Biochemist: Which surface of the target, a bacterial GTP pyrophosphokinase, does this antibody Fv cover?

The target is: MSTLTEQARSIATRAHRGQTDQSGADYIDHPRRVADRARHYAPAGHEDAAEVVGWLHDVVEDTTVTLDDLREGFPEEIVTGVDAMTRRPVEDGDVYYRRVAAHPLARAVKQADLDDDTDPARTALLDEETRARLARKYAHAREVLAAG

The starting Fv is: VH: DVQLQESGPSLVKPSQTLSLTCSVTGDPNKKSGWSWIRKFPGNRLEYMGFVSSLGIYDYNPSLKSRISITRDTSKNQYYLDLNSVTTEDTATYYCANKGMVYWGQGTLVTVSA VL: DIVLTQSPATLSVTPGNSVSLSCRASQSVSKALHWYQQKSHESPRLLIKYANTRESGIPSRFSGSGSGTDFTLSINSVETEDFGMYFCQQNWVSPFTFGGGTKLEIK

Here is the predicted structure of the unmutated complex.
């Protein structure tokens, strides 16, 4: 008997196959870490759903997987969470973060995403200019999520 | 024109397995997911679960390990197995697509000694 | 599980009059709330999806409203073909659940 989490992991692993992060590591490691951390930020009783969104949060943005593909296998809370996490073409960053903040699962996953993006063990691998740019970007993002 | 048709026994004895088939005809989309729903005497509807074209499945916890929903994509058929039935499983059983836009006609299954 | 409570259980109406049917969710389902009609000896028929969007082929006298926990199906100028059962259904979280139904009957 499968769970939604096992299915989300399988989908994300296949969809991100062959992708790498800036350090050259397999991109799937990022959704894995985000999924684990998202449980911490999730509303009580929604930890598993937040983990599912964490696994899937980049599949629409970064792969050929569509929201309609996800609707085949997931409840609307999860699908709308992934949708909220998915940037639109030509989109103001404040509009994006407010949409994310308005969805409890997306908000939890974005906080986990920011934690992963700002982890000192990984940011130490980036040059100083890149670290400074990301620090400014993420400080603003955290402010918008806190207001939501 | 998409059509769904349930088939299987109309009478099942307690403790046996209820097995139903949903046959899909017309314009089958091999990317569609399919659900089972039942209506008890007294007009209460219960969502039982689904299986997707990708093999993702999700079951109502009230049915726990008694339920299995499977597919044979080569025949465009979807199956419901419900184990260890009791008289409380007497209902009209429907198959439907995941969005529950297209429904079969329903088949009444009576569980009786 | 999300419990959907429909009221009233039975609603008697004279054709030509308008009615509203209520569905209340035990916790927010956002707009993932859908309305079905089931007439005697027929399968359920989707009327309204996502709280307020009419399914193709559904007459304009049917409309839906609400978000979160409180939802309404409105039928303006009820016709004799409208009598039967009405169910709300949520697909926000698993397991998907149905309301207990409202019977619309001729007065």
């Amino acid at each position: 008997m499968s769970t939604l989490t096992e299915q989300a992991r399988s989908i994300a692993t296949r969809a991100h196959r062959g992708q790498t992060d800036q350090s050259g590591a397999d991109y799937i490691d990022h959704p894995r870490r985000v999924a684990d951390r998202a449980r911490h930020y999730a509303p009580a009783g929604h930890e598993d759903a937040a983990e599912v969104v964490g696994w899937l949060h980049d599949v629409v943005e970064d792969t050929t997987v569509t929201l309609d593909d996800l609707r085949e296998g997931f409840p609307e809370e999860i699908v709308t969470g992934v949708d909220a996490m998915t940037r639109r073409p030509v989109e103001d960053g404040d509009v994006y973060y407010r949409r994310v903040a308005a969805h409890p699962l997306a908000r939890a996953v974005k906080q986990a995403d920011l934690d992963d993006d700002t982890d000192p063990a990984r940011t130490a691998l980036l040059d100083e200019e890149t670290r400074a740019r990301l620090a400014r970007k993420y400080a603003h993002a955290r402010e918008v999520l806190a207001a939501g | 024109d998409v059509q769904l048709q349930e088939s299987g026994p109309s009478l099942v004895k307690p403790s046996q397995t209820l097995s139903l088939t949903c046959s899909v005809t017309g314009d089958p989309n091999k990317k569609s997911g399919w659900s089972w729903i039942r209506k008890f005497p007294g007009n209460r509807l219960e969502y039982m679960g689904f299986v997707s074209s990708l093999g993702i499945y999700d079951y109502n916890p009230s049915l726990k390990s008694r339920i299995s929903i499977t597919r044979d994509t080569s025949k465009n058929q979807y199956y419901l197995d419900l184990n260890s039935v009791t008289t409380e499983d007497t209902a009209t059983y429907y198959c439907a697509n995941k969005g529950m836009v297209y429904w079969g006609q329903g088949t009444l299954v009576t569980v009786s000694a | 599980d999300i419990v959907l409570t429909q009221s009233p259980a039975t609603l008697s109406v004279t054709p030509g009059n308008s009615v509203s049917l209520s569905c209340r969710a035990s916790q927010s389902v956002s707009k993932a709330l859908h309305w079905y009609q089931q007439k005697s000896h027929e399968s359920p028929r989707l009327l309204i999806k996502y709280a307020n969007t009419r399914e193709s082929g559904i007459p304009s006298r049917f409309s839906g409203s609400g978000s979160g926990t409180d939802f309404t199906l409105s039928i303006n100028s009820v016709e004799t073909e409208d009598f039967g059962m009405y169910f709300c259904q949520q697909n926000w979280v698993s397991p998907f659940t149905f309301g207990g139904g409202t019977k619309l009957e001729i007065k």

Structural biologist: Mainly an acidic patch where the target's Gly73–Pro75 loop links helical Arg71 and Glu72 to helical Glu76, Glu77 and Thr80. The heavy chain covers the Glu72 side, out to Gln7 and Ile11, and the light chain covers Pro75 onward. Numbering is sequential along each chain. All structures and binding effects here are predictions, not experimental findings.

Biochemist: Heavy-chain Ser32, in CDR-H1, only grazes target Glu72. After Ser32→Gly, does the Fv bind more or less avidly?

Structural biologist: Apparently neither; predicted binding looks unchanged, so the starting design remains the incumbent, our best so far. Glycine also grazes Glu72, while heavy-chain Lys98 stops resting against target Arg71. The serine hydroxyl probably contributes little.

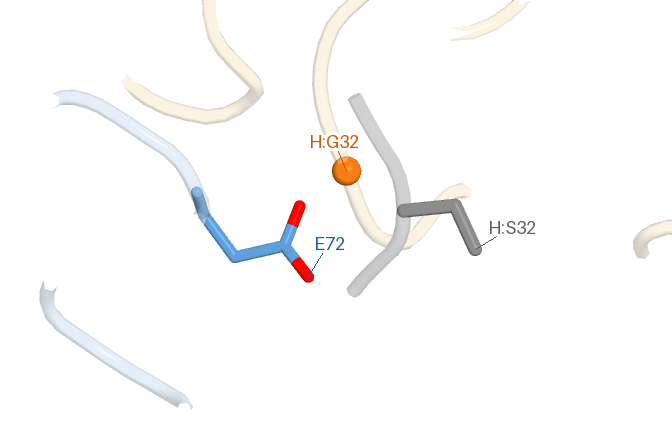
Heavy-chain Ser32→Gly beside target Glu72, with the old side chain gray, the new one orange and target residues blue. Each close-up shows one of several predicted models, with close polar atoms joined by dashes; the text follows the consensus of the predictions, so the two can differ.

Biochemist: Heavy-chain Ser52, in CDR-H2, lies against target Glu72. True or false: Ser52→Asn would boost affinity.

Structural biologist: True, predicted affinity goes up, and this mutant becomes the incumbent. Asparagine merely brushes target Glu72 and Gly73, and heavy-chain Ile56 loses its packing with target Phe74, so the contacts don't explain the gain.

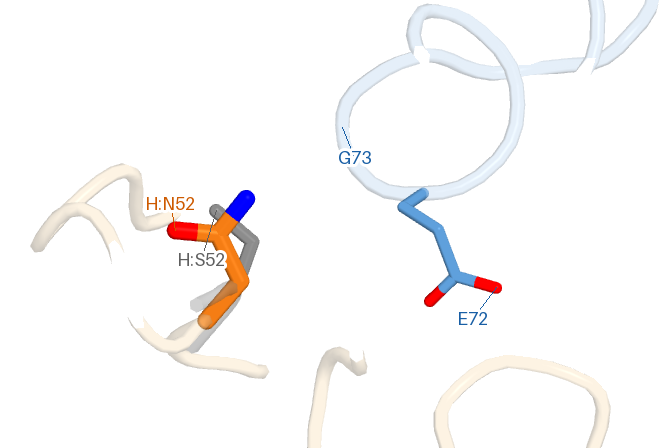
Heavy-chain Ser52→Asn with target Glu72 and Gly73.

Biochemist: Heavy-chain Lys98, in CDR-H3, now hydrogen-bonds to the target backbone at Arg71 and Phe74 and leans on Glu72 and Gly73. Is it correct that Lys98→His outperforms the incumbent?

Structural biologist: No, computed performance is on par, so lysine stays. Histidine retains only the packing against Glu72, which suggests that lysine's hydrogen bonds bring little net benefit.

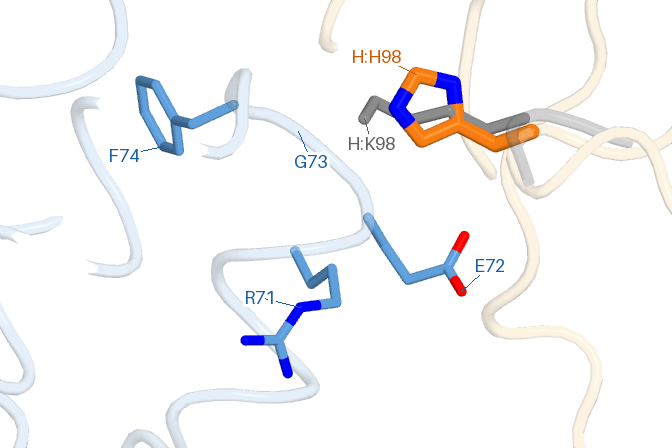
Heavy-chain Lys98→His with target Arg71, Glu72, Gly73 and Phe74.

Biochemist: I'm deciding whether to order heavy-chain Gly33→Ala with Tyr57→Phe. In CDR-H1, Gly33's backbone hydrogen-bonds to target Glu72; in CDR-H2, Tyr57 touches target Thr3 and its backbone bonds to Gln7. Better or worse?

Structural biologist: Neither; expected binding is about the same, and neither change is kept. Both backbone bonds survive, alanine adds packing against Glu72, and phenylalanine loses Thr3. The effects may be small or may cancel.

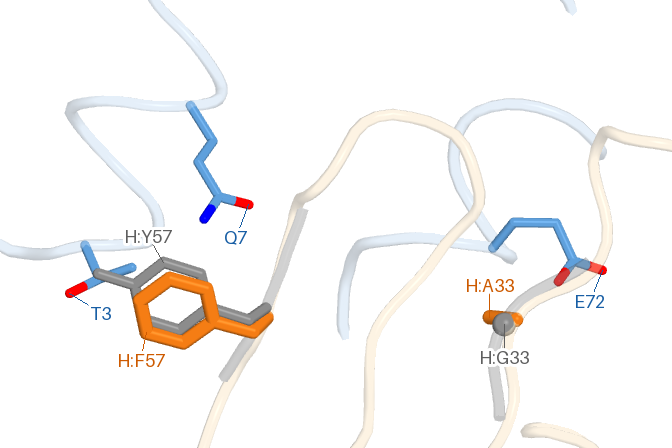
Heavy-chain Gly33→Ala and Tyr57→Phe with target Thr3, Gln7 and Glu72.

Biochemist: Heavy-chain Phe50, in CDR-H2, sits against target Gly73. Light-chain Trp92, in CDR-L3, spans target Glu76, Glu77 and Thr80, with a backbone-to-backbone hydrogen bond to Glu77. Is Phe50→Leu plus Trp92→Lys an improvement?

Structural biologist: No, it's predicted to be a large step backward, and both are dropped. The mutant can't be placed reliably on the target, so its contacts are unknown. Losing aromatic surface may be responsible, but this pair doesn't show which change matters.

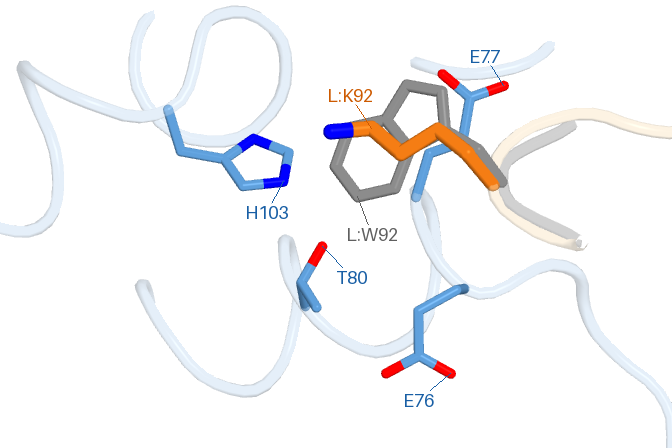
Light-chain Trp92→Lys with target Glu76, Glu77, Thr80 and His103.

Biochemist: After light-chain Trp92→Val alone, replacing the ring over target Glu76, Glu77 and Thr80, is binding more or less avid?

Structural biologist: Far less avid, the prediction suggests, so tryptophan stays. No trustworthy arrangement of the complex emerges. A short, branched valine probably can't cover the stretch of helix that the broad indole does.

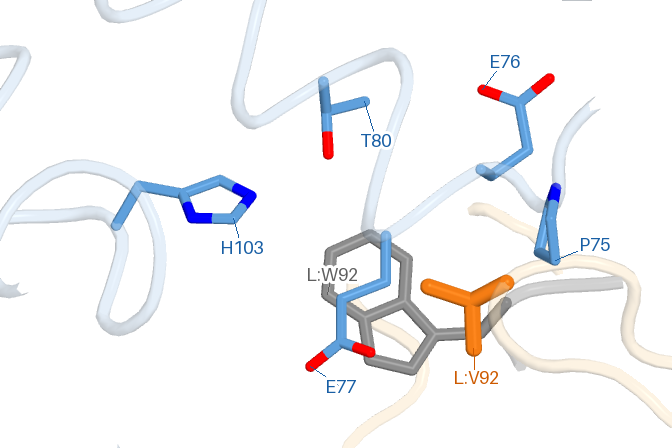
Light-chain Trp92→Val, laid onto the earlier design's pose, with target Pro75, Glu76, Glu77, Thr80 and His103.

Biochemist: Heavy-chain Lys98 contacts target Arg71 through Phe74, and light-chain Phe96, in CDR-L3, rests on target Pro75. True or false: Lys98→Ile with Phe96→Tyr would raise affinity.

Structural biologist: True, computed affinity rises, and both join the incumbent. Isoleucine lies against target Glu72 without lysine's hydrogen bonds, and tyrosine keeps a ring against Pro75. Isoleucine may be cheaper to bury than a charged amine, but neither change can be credited alone.

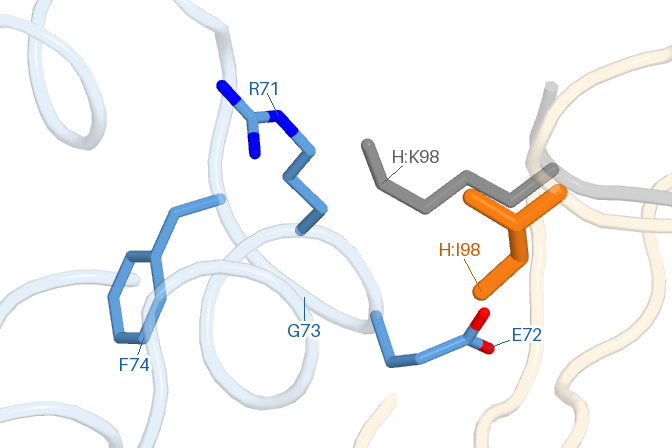
Heavy-chain Lys98→Ile with target Arg71, Glu72, Gly73 and Phe74.

Biochemist: Light-chain Asn91 bonds backbone to backbone with target Glu76. Its neighbor Trp92 now does so with Glu76 and Glu77, while keeping its packing. Would Asn91→Tyr with Trp92→Leu outperform the incumbent?

Structural biologist: No, it's predicted to underperform badly, and neither is adopted. There is no dependable model of its interface. Leucine may be another poor substitute for the flat indole, though the bulky tyrosine could also disturb the loop.

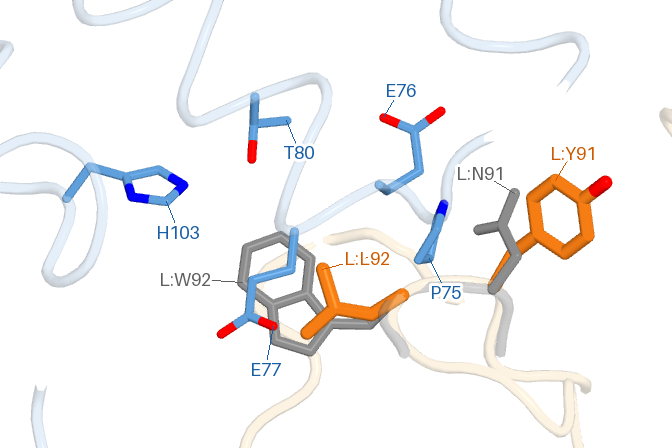
Light-chain Asn91→Tyr and Trp92→Leu, laid onto the earlier design's pose, with target Pro75, Glu76, Glu77, Thr80 and His103.

Biochemist: Light-chain Trp92→Lys by itself puts a positive charge where the ring meets target Glu76 and Glu77. If I order it, should I expect better or worse binding?

Structural biologist: Worse; predicted binding drops sharply, and the incumbent stands. How this mutant would sit is uncertain, but opposite charge apparently can't replace the ring's shape. This change alone could account for the earlier loss alongside heavy-chain Phe50→Leu.

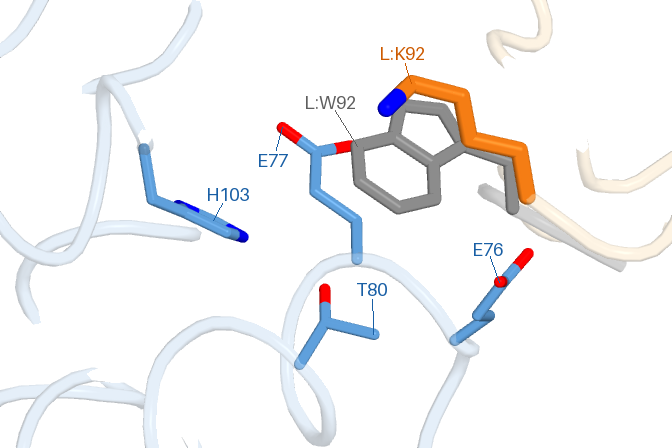
Light-chain Trp92→Lys with target Glu76, Glu77, Thr80 and His103.

Biochemist: Light-chain Tyr50, in CDR-L2, presses against target Glu76 and hydrogen-bonds to it. Is Tyr50→Lys an improvement?

Structural biologist: No, modelled binding is on par, so tyrosine remains. Lysine gives up those contacts and lands near target Arg71, another positive charge. The contacts don't explain why that costs so little.

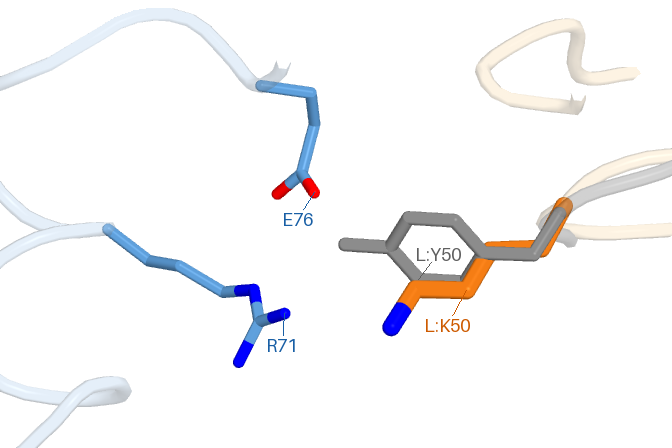
Light-chain Tyr50→Lys with target Arg71 and Glu76.

Biochemist: Heavy-chain Gly33 and Ile98 both meet target Glu72, by a backbone hydrogen bond and by packing, respectively. After Gly33→Glu with Ile98→Gln, does the Fv bind more or less avidly?

Structural biologist: Much less avidly, by prediction, so both are discarded. The new glutamate loses the bond and only skims target Arg71 and Glu72, while glutamine makes no lasting contact. Heavy-chain Asp58 gains packing against target Leu4. Crowding an acid against Glu72 is a plausible cause, but losing isoleucine may contribute.

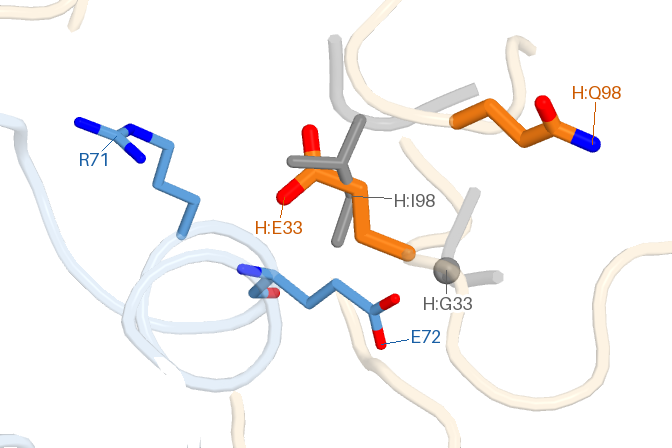
Heavy-chain Gly33→Glu and Ile98→Gln with target Arg71 and Glu72.

Biochemist: Heavy-chain Gly99, in CDR-H3, has no consistent target contact, and light-chain Ser94, in CDR-L3, just reaches target Pro75. True or false: Gly99→Arg with Ser94→Thr would boost affinity.

Structural biologist: True, expected affinity goes up, and both are carried forward. Arginine forms salt bridges with target Asp68 and Glu72, lies along Asp68 and hydrogen-bonds to its backbone. Threonine settles against Pro75. Pairing with those acids and adding a methyl near the proline could both help, though their shares aren't separated.

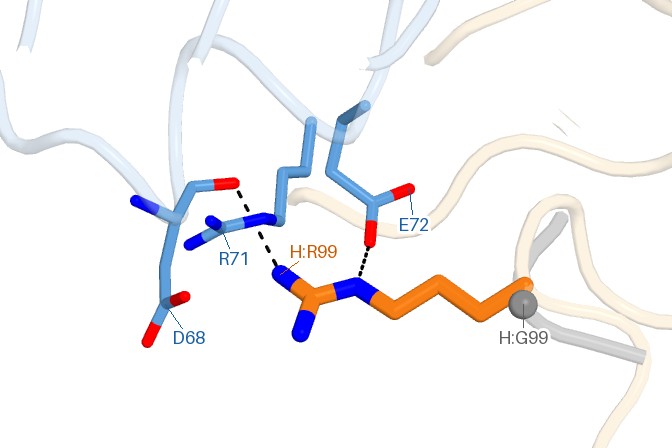
Heavy-chain Gly99→Arg with target Asp68, Arg71 and Glu72.

Biochemist: Heavy-chain Ile56, in CDR-H2, rests against target Gln7. Is it correct to say Ile56→Thr outperforms the incumbent?

Structural biologist: No, predicted performance is level, and isoleucine stays. Threonine keeps the packing and adds a hydrogen bond to Gln7, which may simply replace one to water.

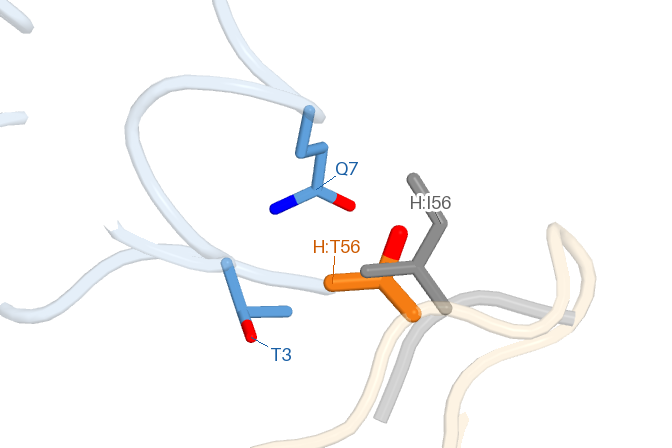
Heavy-chain Ile56→Thr with target Thr3 and Gln7.

Biochemist: I'm considering ordering heavy-chain Gly33→Arg, replacing the glycine whose backbone bonds to target Glu72. Does it bind better or worse than the incumbent?

Structural biologist: Far worse in the prediction, so glycine stays. Arginine packs against target Glu72 and Gly73 and bonds to their backbone, but other heavy-chain contacts go: Phe50's packing with Gly73, Arg99's packing with Asp68, and a hydrogen bond that Asn52 makes to Glu72's backbone in the incumbent. The long side chain probably displaces its neighbors.

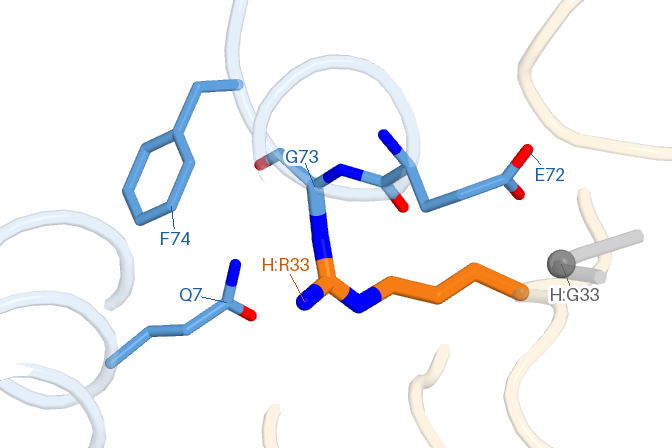
Heavy-chain Gly33→Arg with target Gln7, Glu72, Gly73 and Phe74.

Biochemist: Which design is best overall?

Structural biologist: The one carrying heavy-chain Ser52→Asn, Lys98→Ile and Gly99→Arg with light-chain Ser94→Thr and Phe96→Tyr. It is predicted to bind far better than the starting Fv, and its interface is modelled with confidence.

Its sequence is: VH: DVQLQESGPSLVKPSQTLSLTCSVTGDPNKKSGWSWIRKFPGNRLEYMGFVNSLGIYDYNPSLKSRISITRDTSKNQYYLDLNSVTTEDTATYYCANIRMVYWGQGTLVTVSA VL: DIVLTQSPATLSVTPGNSVSLSCRASQSVSKALHWYQQKSHESPRLLIKYANTRESGIPSRFSGSGSGTDFTLSINSVETEDFGMYFCQQNWVTPYTFGGGTKLEIK

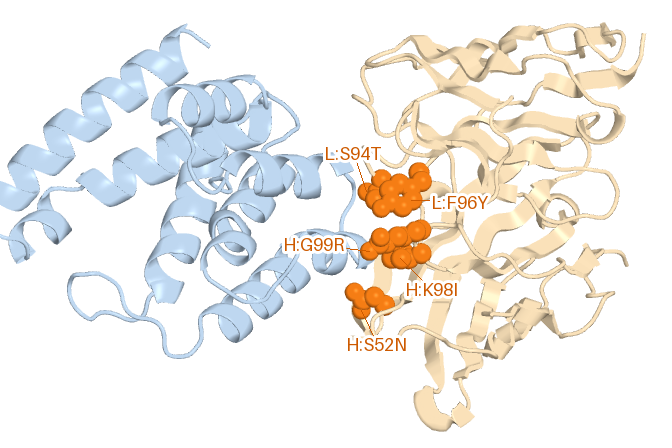
The whole final complex, with the target pale blue, the binder pale orange and side chains that differ from the start as orange spheres.

Biochemist: So what does this target want from a binder?

Structural biologist: The predictions favor a broad aromatic, tryptophan, at light-chain position 92, covering target Glu76, Glu77 and Thr80, while its backbone and that of light-chain Asn91 pair with the target's. Light-chain Thr94 and Tyr96 offer target Pro75 a small branched side chain and a ring.

On the heavy-chain side, they favor a long, positive Arg99 reaching target Asp68 and Glu72, and a nonpolar Ile98 against Glu72, although each is supported only together with a light-chain change. Polar heavy-chain Asn52 helps on its own and, in the final model, hydrogen-bonds to target Gln7 and the Glu72 backbone.

They also favor keeping heavy-chain position 33 small: alanine appears tolerated, whereas mutants with glutamate or arginine fare far worse. And they argue against trading light-chain Trp92 for an aliphatic or basic residue. Even on this acidic surface, positive charge seems useful only where it reaches the acids without sacrificing existing packing.